Client: The target is a cysteine methyltransferase, or possibly one domain of it: MSAVDAEEYVERVLACVEQIPPGRVSTYGAIAAVIGGGPRQVGSVMAHHGGPVPWWRVVRADGSLPPSHDGRATAHYDDEGTPYNSNGRVQMREAFWDPAEPDD

The starting nanobody is: QVQLAESGGGLVQAGGSLRLSCAASGRTSSVYYMGWFRQAPGKERDFVAGINIRTGKIYYADSVKGRFTITRDNYKNTLYLQMDSLKPEDTAVYYCKGVEKSEDGSSSYAVWGQGTLVTVSS

Where do they meet?

Consultant: The site spans the target's helical Asp78, Asp79, Glu80 and Glu94, the loop from Gly81 to Ser86, and a second loop around Pro22 and Arg24. The nanobody contributes all three binding loops (CDRs) and some framework. Numbering is sequential along each chain, not by an antibody scheme. All structures and binding effects here are computed, and none is measured.

Client: What does the first step, Tyr33Val/Ser106Arg/Ala110Lys, do?

Consultant: It is strongly disfavored by the calculation. Originally, Tyr33 in CDR1 lies against target Asp79, Glu80 and Gly81, while in CDR3 Ser106 meets target Ser86 and Ala110 grazes target Pro83 and Glu94. No reliable complex emerges, and the three replacements cannot be separated.

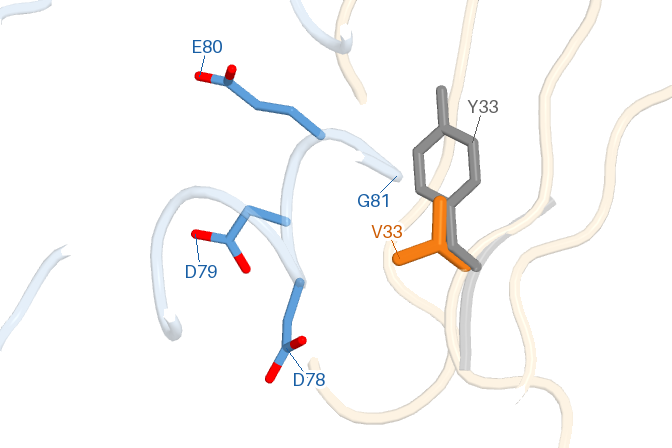
Tyr33Val overlaid on the earlier pose near target Asp79 to Gly81, with the old side chain gray, the new orange and target residues blue. Each close-up shows one of several predicted models, with close polar atoms joined by dashes; the text counts only contacts that most of the models share.

Client: And Ser108Tyr?

Consultant: A large predicted loss. Ser108 in CDR3 pairs backbone to backbone with target Tyr84, makes another hydrogen bond to that backbone, and bonds through its own backbone to target Gln91. Tyrosine leaves the docking uncertain, perhaps because a ring cannot fit where the chains run so close.

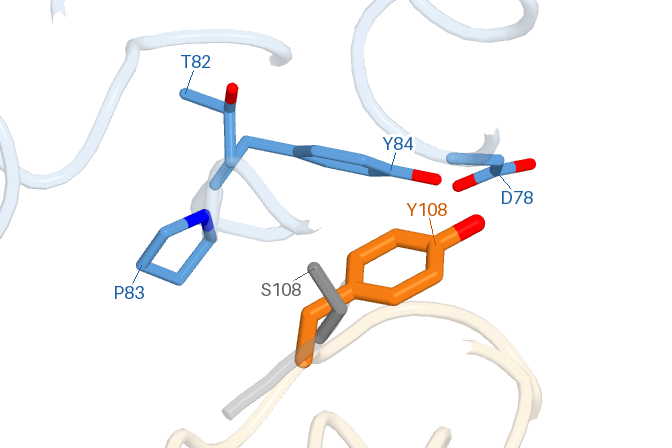
Ser108Tyr overlaid on the earlier pose near target Pro83 and Tyr84.

Client: How does Asn52Gln fare?

Consultant: It is predicted to impair binding. Asn52 in CDR2 hydrogen-bonds to target Asp79. Glutamine still touches that residue but loses the bond, and binder Tyr59 loses its bond to target Glu80. The extra methylene probably misplaces the amide.

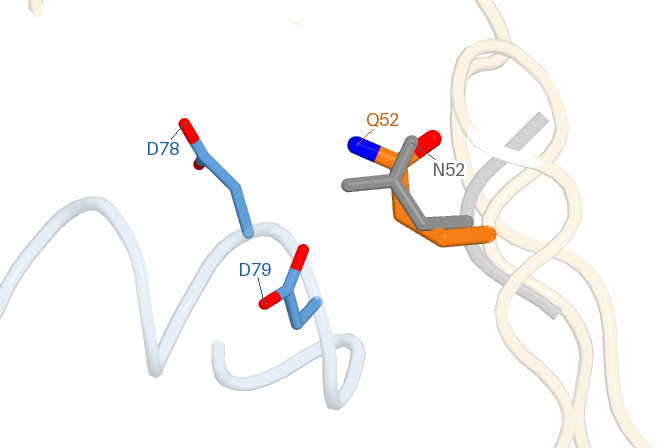
Asn52Gln beside target Asp78 and Asp79.

Client: What about Tyr33Phe?

Consultant: That is inferior by the score. The ring still covers target Asp79 to Gly81, and binder Asn52 gains a bond to the backbone of target Asp78. However, binder Lys57 leaves target Asp79, and Tyr59 again loses its hydrogen bond. The hydroxyl may help organize this polar patch indirectly.

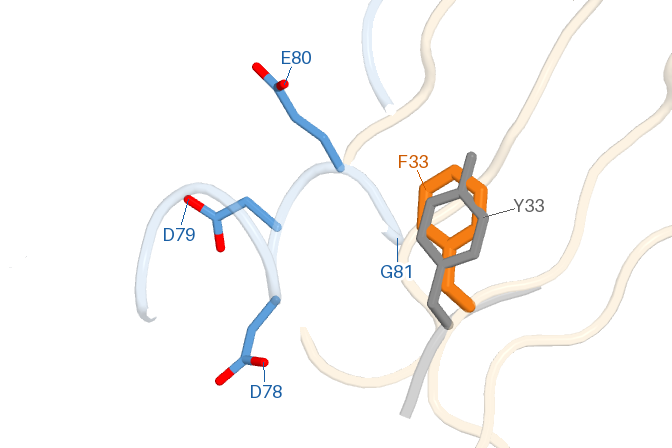
Tyr33Phe beside target Asp79, Glu80 and Gly81.

Client: Next, Tyr33Asp/Tyr59His/Ser107Lys?

Consultant: It is predicted to be very damaging, with no dependable pose. It alters the ring at 33, the CDR2 tyrosine lying on target Pro22, Asp79 and Glu80, and a CDR3 serine against target Asn85 and Ser86. Aspartate facing an acidic patch is a plausible culprit, though it is not isolated.

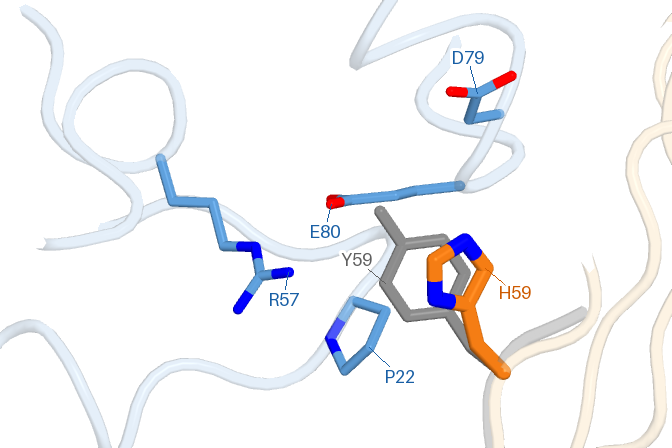
Tyr59His overlaid on the earlier pose near target Pro22, Asp79 and Glu80.

Client: And Tyr32Trp/Tyr59Phe/Tyr109Ala?

Consultant: This is favored by the calculation and becomes the incumbent, the best design so far. Phe59 keeps the tyrosine's packing without the bond to target Glu80. Position 32 in CDR1 has no stable contact before or after, and 109 in CDR3 still only brushes target Pro83 and Gln91. Binder Ala110 and Trp112 now rest against target Glu94, while Lys57 loses its packing on target Asp79. No single replacement can take the credit.

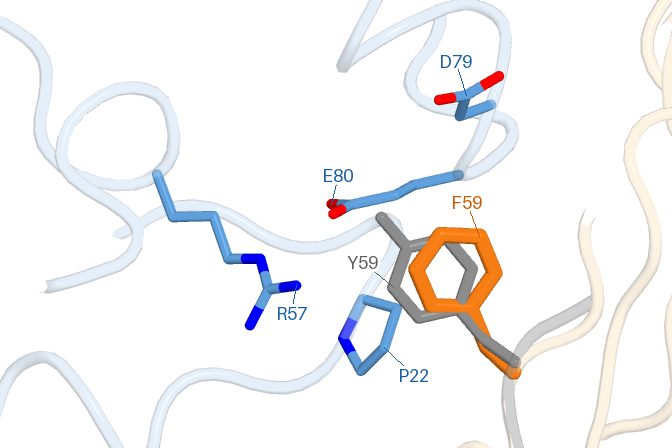
Tyr59Phe beside target Pro22, Asp79 and Glu80.

Client: From there, what does Asn52Lys/Phe59Gly/Ala109Gln give?

Consultant: A large predicted loss, and no trustworthy docking. Glycine removes the ring covering target Pro22, lysine replaces the short amide bonded to target Asp79, and glutamine enlarges a marginal contact. Any charge attraction from the lysine evidently fails to rescue the combination.

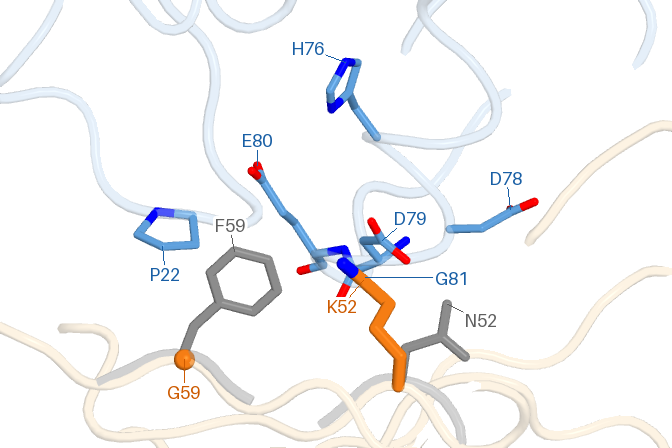
Asn52Lys/Phe59Gly overlaid on the earlier pose near target Pro22, Asp79 and Glu80.

Client: How about Val99Trp?

Consultant: The calculation strongly disfavors it. Val99 in CDR3 sits against target Gly81, and with tryptophan no convincing complex forms. Glycine lets a partner come right up to the backbone, so there is probably little room for an indole.

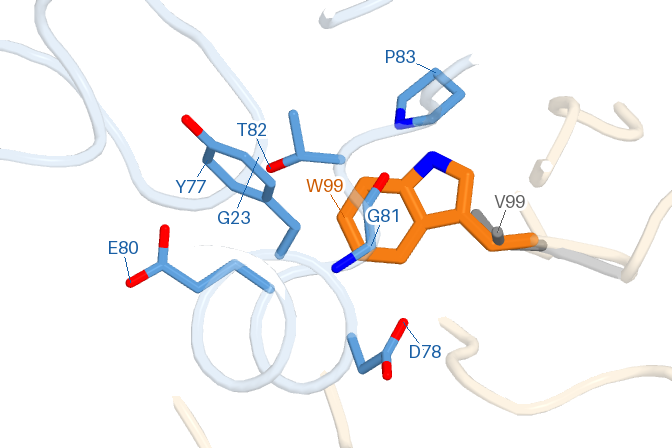
Val99Trp overlaid on the earlier pose around target Gly81.

Client: And Tyr33Phe/Ala109Tyr/Ala110Ser?

Consultant: It is inferior to the incumbent by the score. Phe33 keeps its packing, and Tyr109 just reaches target Pro83. Ser110 trades packing for a hydrogen bond to target Glu94, while binder Trp112 loses both its bond and its packing there. Salt bridges form from binder Lys97 to that glutamate and from binder Glu44 to target Arg24. Tyr33Phe was already unfavorable alone and may contribute again.

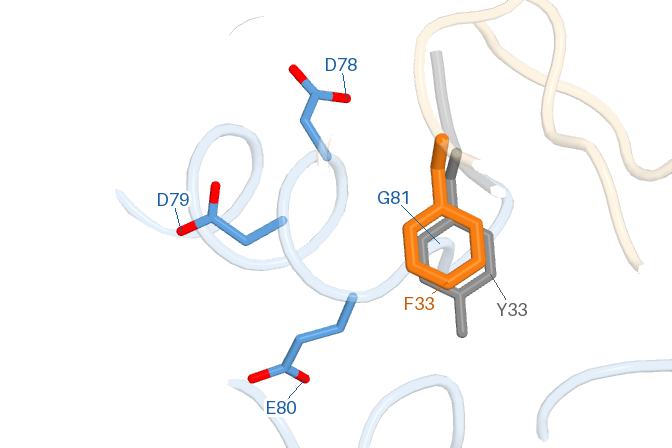
Tyr33Phe beside target Asp78 to Gly81.

Client: What happens with Asn52Thr?

Consultant: It is predicted to impair binding severely. Threonine touches target Asp79 without the hydrogen bond. Binder Phe47 gains contact with target Pro21, but Trp112 loses packing against target Glu94. The branched side chain may orient its hydroxyl poorly, although the contacts hardly explain so large a drop.

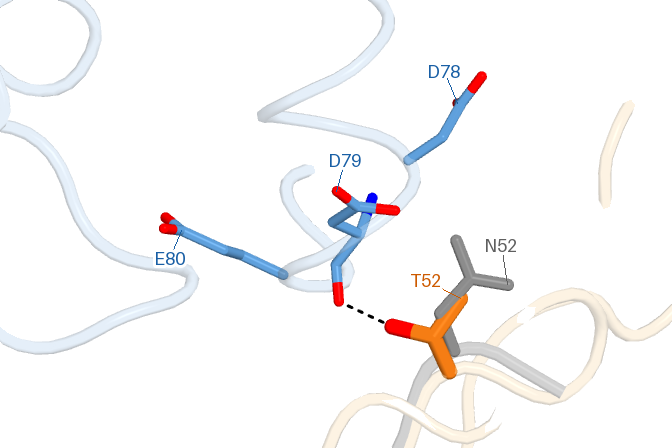
Asn52Thr beside target Asp78 to Glu80.

Client: And Asn52Ser?

Consultant: A predicted gain, and it is carried forward. Serine keeps both the packing and the hydrogen bond with target Asp79. On the binder, Trp32 now meets target Asp78, Phe47 reaches target Pro21, and Arg54 bonds to the backbone of target Ala75. A small, unbranched donor seems to let the neighboring loops settle closer.

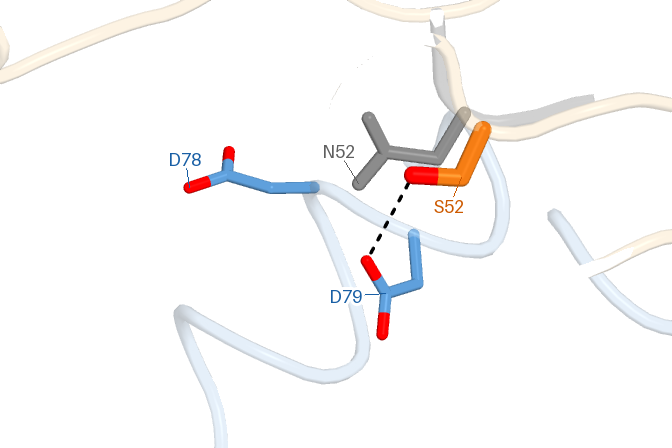
Asn52Ser beside target Asp78 and Asp79.

Client: What of Tyr33Lys/Ser52Thr/Ser108Gln?

Consultant: It is far inferior by the score, with no credible pose. It disturbs the ring over target Gly81, the bond to target Asp79 and the pairing with target Tyr84 together. Threonine at 52 already fared badly alone, but all three may contribute.

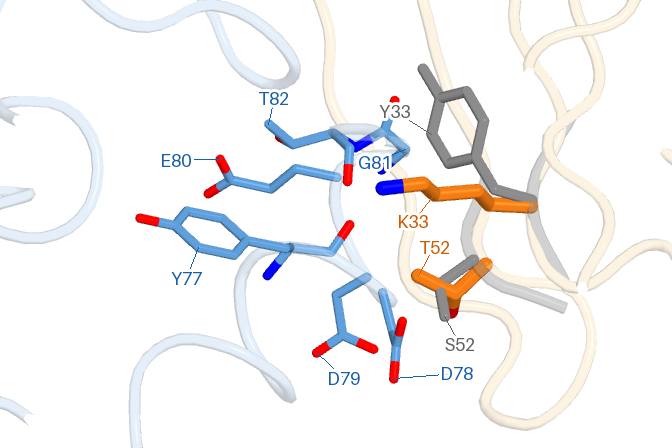
Tyr33Lys/Ser52Thr overlaid on the earlier pose near target Asp78 to Gly81.

Client: What does Phe59Tyr do?

Consultant: It is predicted to be tolerated, with essentially no change, so the incumbent keeps Phe59. Both rings cover target Pro22, Asp79 and Glu80, and the earlier hydrogen bond does not return. The ring appears to matter more than the hydroxyl.

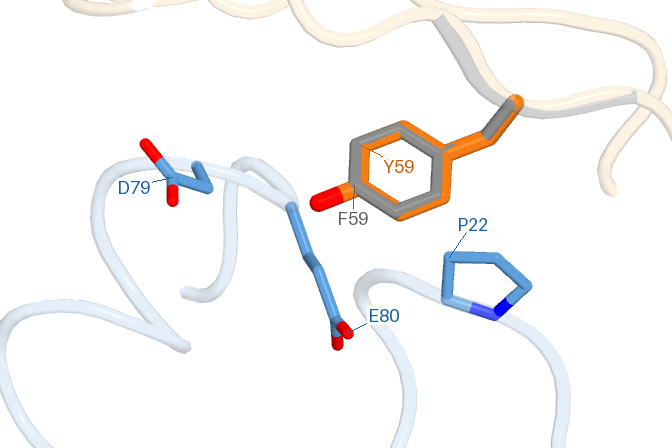
Phe59Tyr beside target Pro22, Asp79 and Glu80.

Client: And Tyr33Lys by itself?

Consultant: That is heavily disfavored by the calculation, and the docking becomes unreliable. Lysine complements the charge of target Asp79 and Glu80, but a flexible chain presumably cannot replace the flat surface that tyrosine lays over them and Gly81.

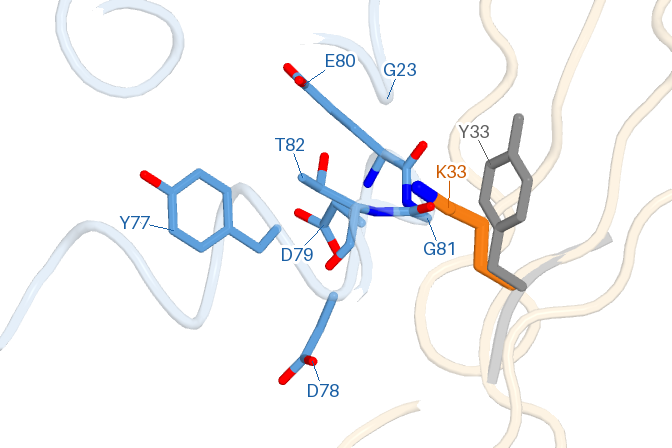
Tyr33Lys overlaid on the earlier pose near target Asp79 to Gly81.

Client: How does Arg54Ser come out?

Consultant: As a large predicted loss. In the incumbent, Arg54 in CDR2 forms a salt bridge with target Asp79 and bonds to the backbone of target Ala75. With serine, the pose shifts and that position bonds to target Glu11 instead. Binder Trp32 leaves target Asp78, and binder Lys101 loses a bond to target Tyr84. Arginine's reach and charge likely hold the orientation.

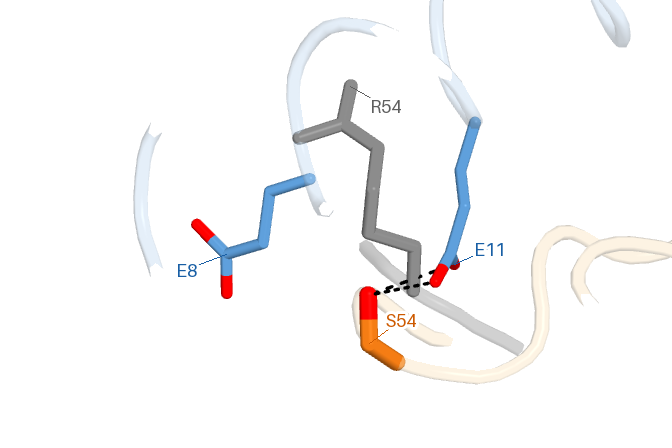
Arg54Ser near target Glu8 and Glu11, with the old binder overlaid on the new pose.

Client: And Ser52Pro/Phe59Val/Ser108Trp?

Consultant: It is predicted to be highly damaging, and no firm pose results. Proline cannot donate a bond to target Asp79, valine offers less surface to target Pro22, and tryptophan may crowd target Tyr84. Their separate shares are unknown.

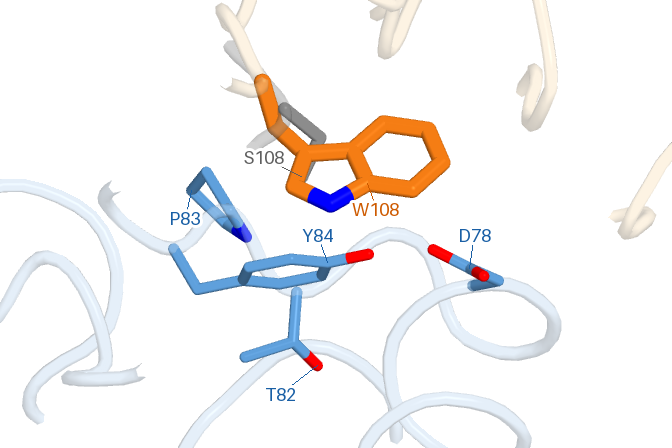
Ser108Trp overlaid on the earlier pose near target Pro83 and Tyr84.

Client: What about Trp32Tyr/Ser52Asn/Phe59Tyr?

Consultant: Those reversions are far inferior by the score. Tyr32 and Asn52 each add a hydrogen bond to target Asp78, and Tyr59 packs as before. Yet binder Arg54 loses its links to target Ala75 and Asp79, and binder Thr55 loses its bond to that aspartate. Since Phe59Tyr alone is neutral, positions 32 and 52 are the likelier causes.

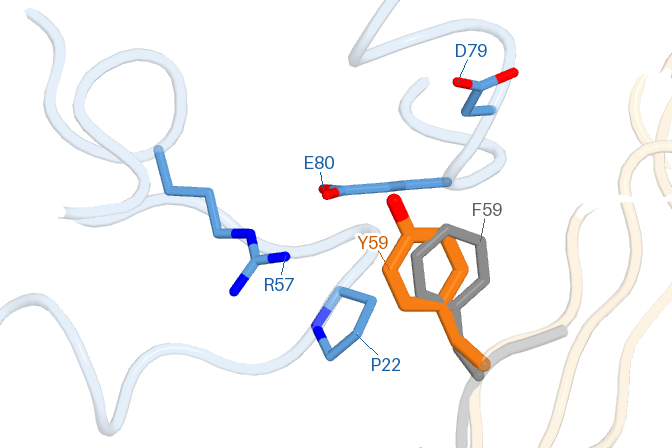
Phe59Tyr beside target Pro22, Arg57, Asp79 and Glu80.

Client: And Tyr33Asn/Ser52Pro/Ser108Ala?

Consultant: The combination is predicted to impair binding greatly. Asn33 bonds to the backbone of target Asp78 and Asp79 but packs only against Gly81. Pro52 touches target Asp79 without bonding. Ala108 keeps the backbone pairing with target Tyr84 but loses the other two bonds. Binder Trp32, Arg54 and Lys101 also lose contacts, so the new bonds seem poor compensation.

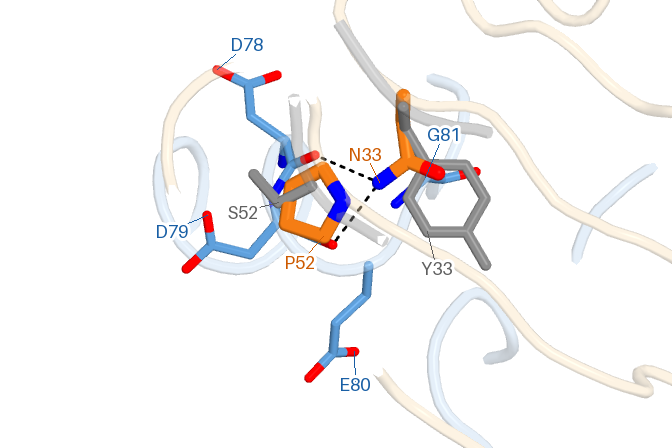
Tyr33Asn/Ser52Pro beside target Asp78 to Gly81.

Client: What does Thr55Lys/Phe59Arg/Ser108Gln give?

Consultant: A large predicted loss, with no well-defined complex. It replaces the CDR2 threonine bonded to target Asp79, the ring on target Pro22 and the serine beside target Tyr84. The added positive charge may suit an acidic site, but apparently cannot make up for the altered fit.

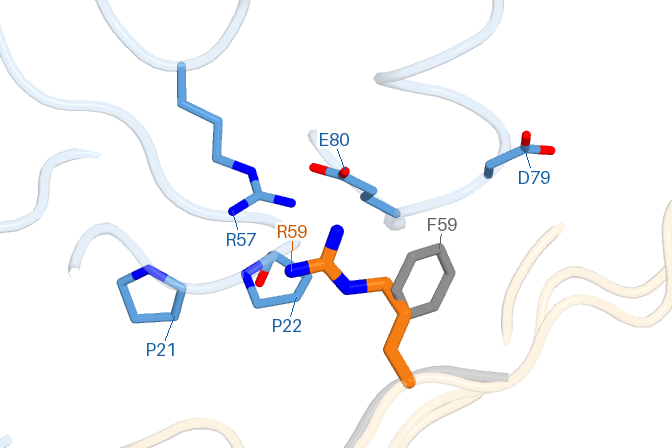
Phe59Arg overlaid on the earlier pose near target Pro22, Asp79 and Glu80.

Client: Which design is best overall?

Consultant: The one carrying Tyr32Trp/Asn52Ser/Tyr59Phe/Tyr109Ala. It is predicted to improve binding over the start, and its interface is modelled with confidence: QVQLAESGGGLVQAGGSLRLSCAASGRTSSVWYMGWFRQAPGKERDFVAGISIRTGKIFYADSVKGRFTITRDNYKNTLYLQMDSLKPEDTAVYYCKGVEKSEDGSSSAAVWGQGTLVTVSS

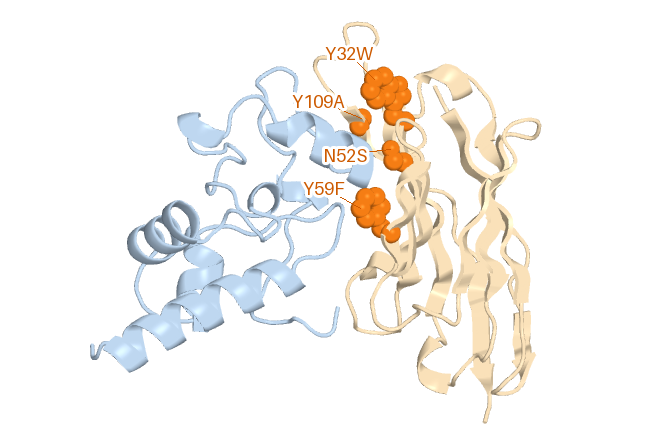
The whole final complex, with the target pale blue, the binder pale orange and side chains that differ from the start as orange spheres.

Client: So what does this target want from a binder?

Consultant: The predictions favor a cluster of partners around target Asp79: a small, unbranched hydrogen-bond donor at binder position 52 and arginine at 54, accompanied by Thr55 and Lys57. They favor tyrosine at 33 over target Asp79 to Gly81, and either phenylalanine or tyrosine at 59 against target Pro22. In CDR3, compact Val99 suits target Gly81, and Ser108 suits the close pairing with target Tyr84. Trp32 and Ala109 belong to the best design, but their individual worth is unresolved.

The predictions argue against bulky rings at 99 or 108, threonine or glutamine at 52, and giving up the tyrosine at 33 or the arginine at 54. Although the site is acidic, they favor preserving its close fit over trading packed residues for positive charge.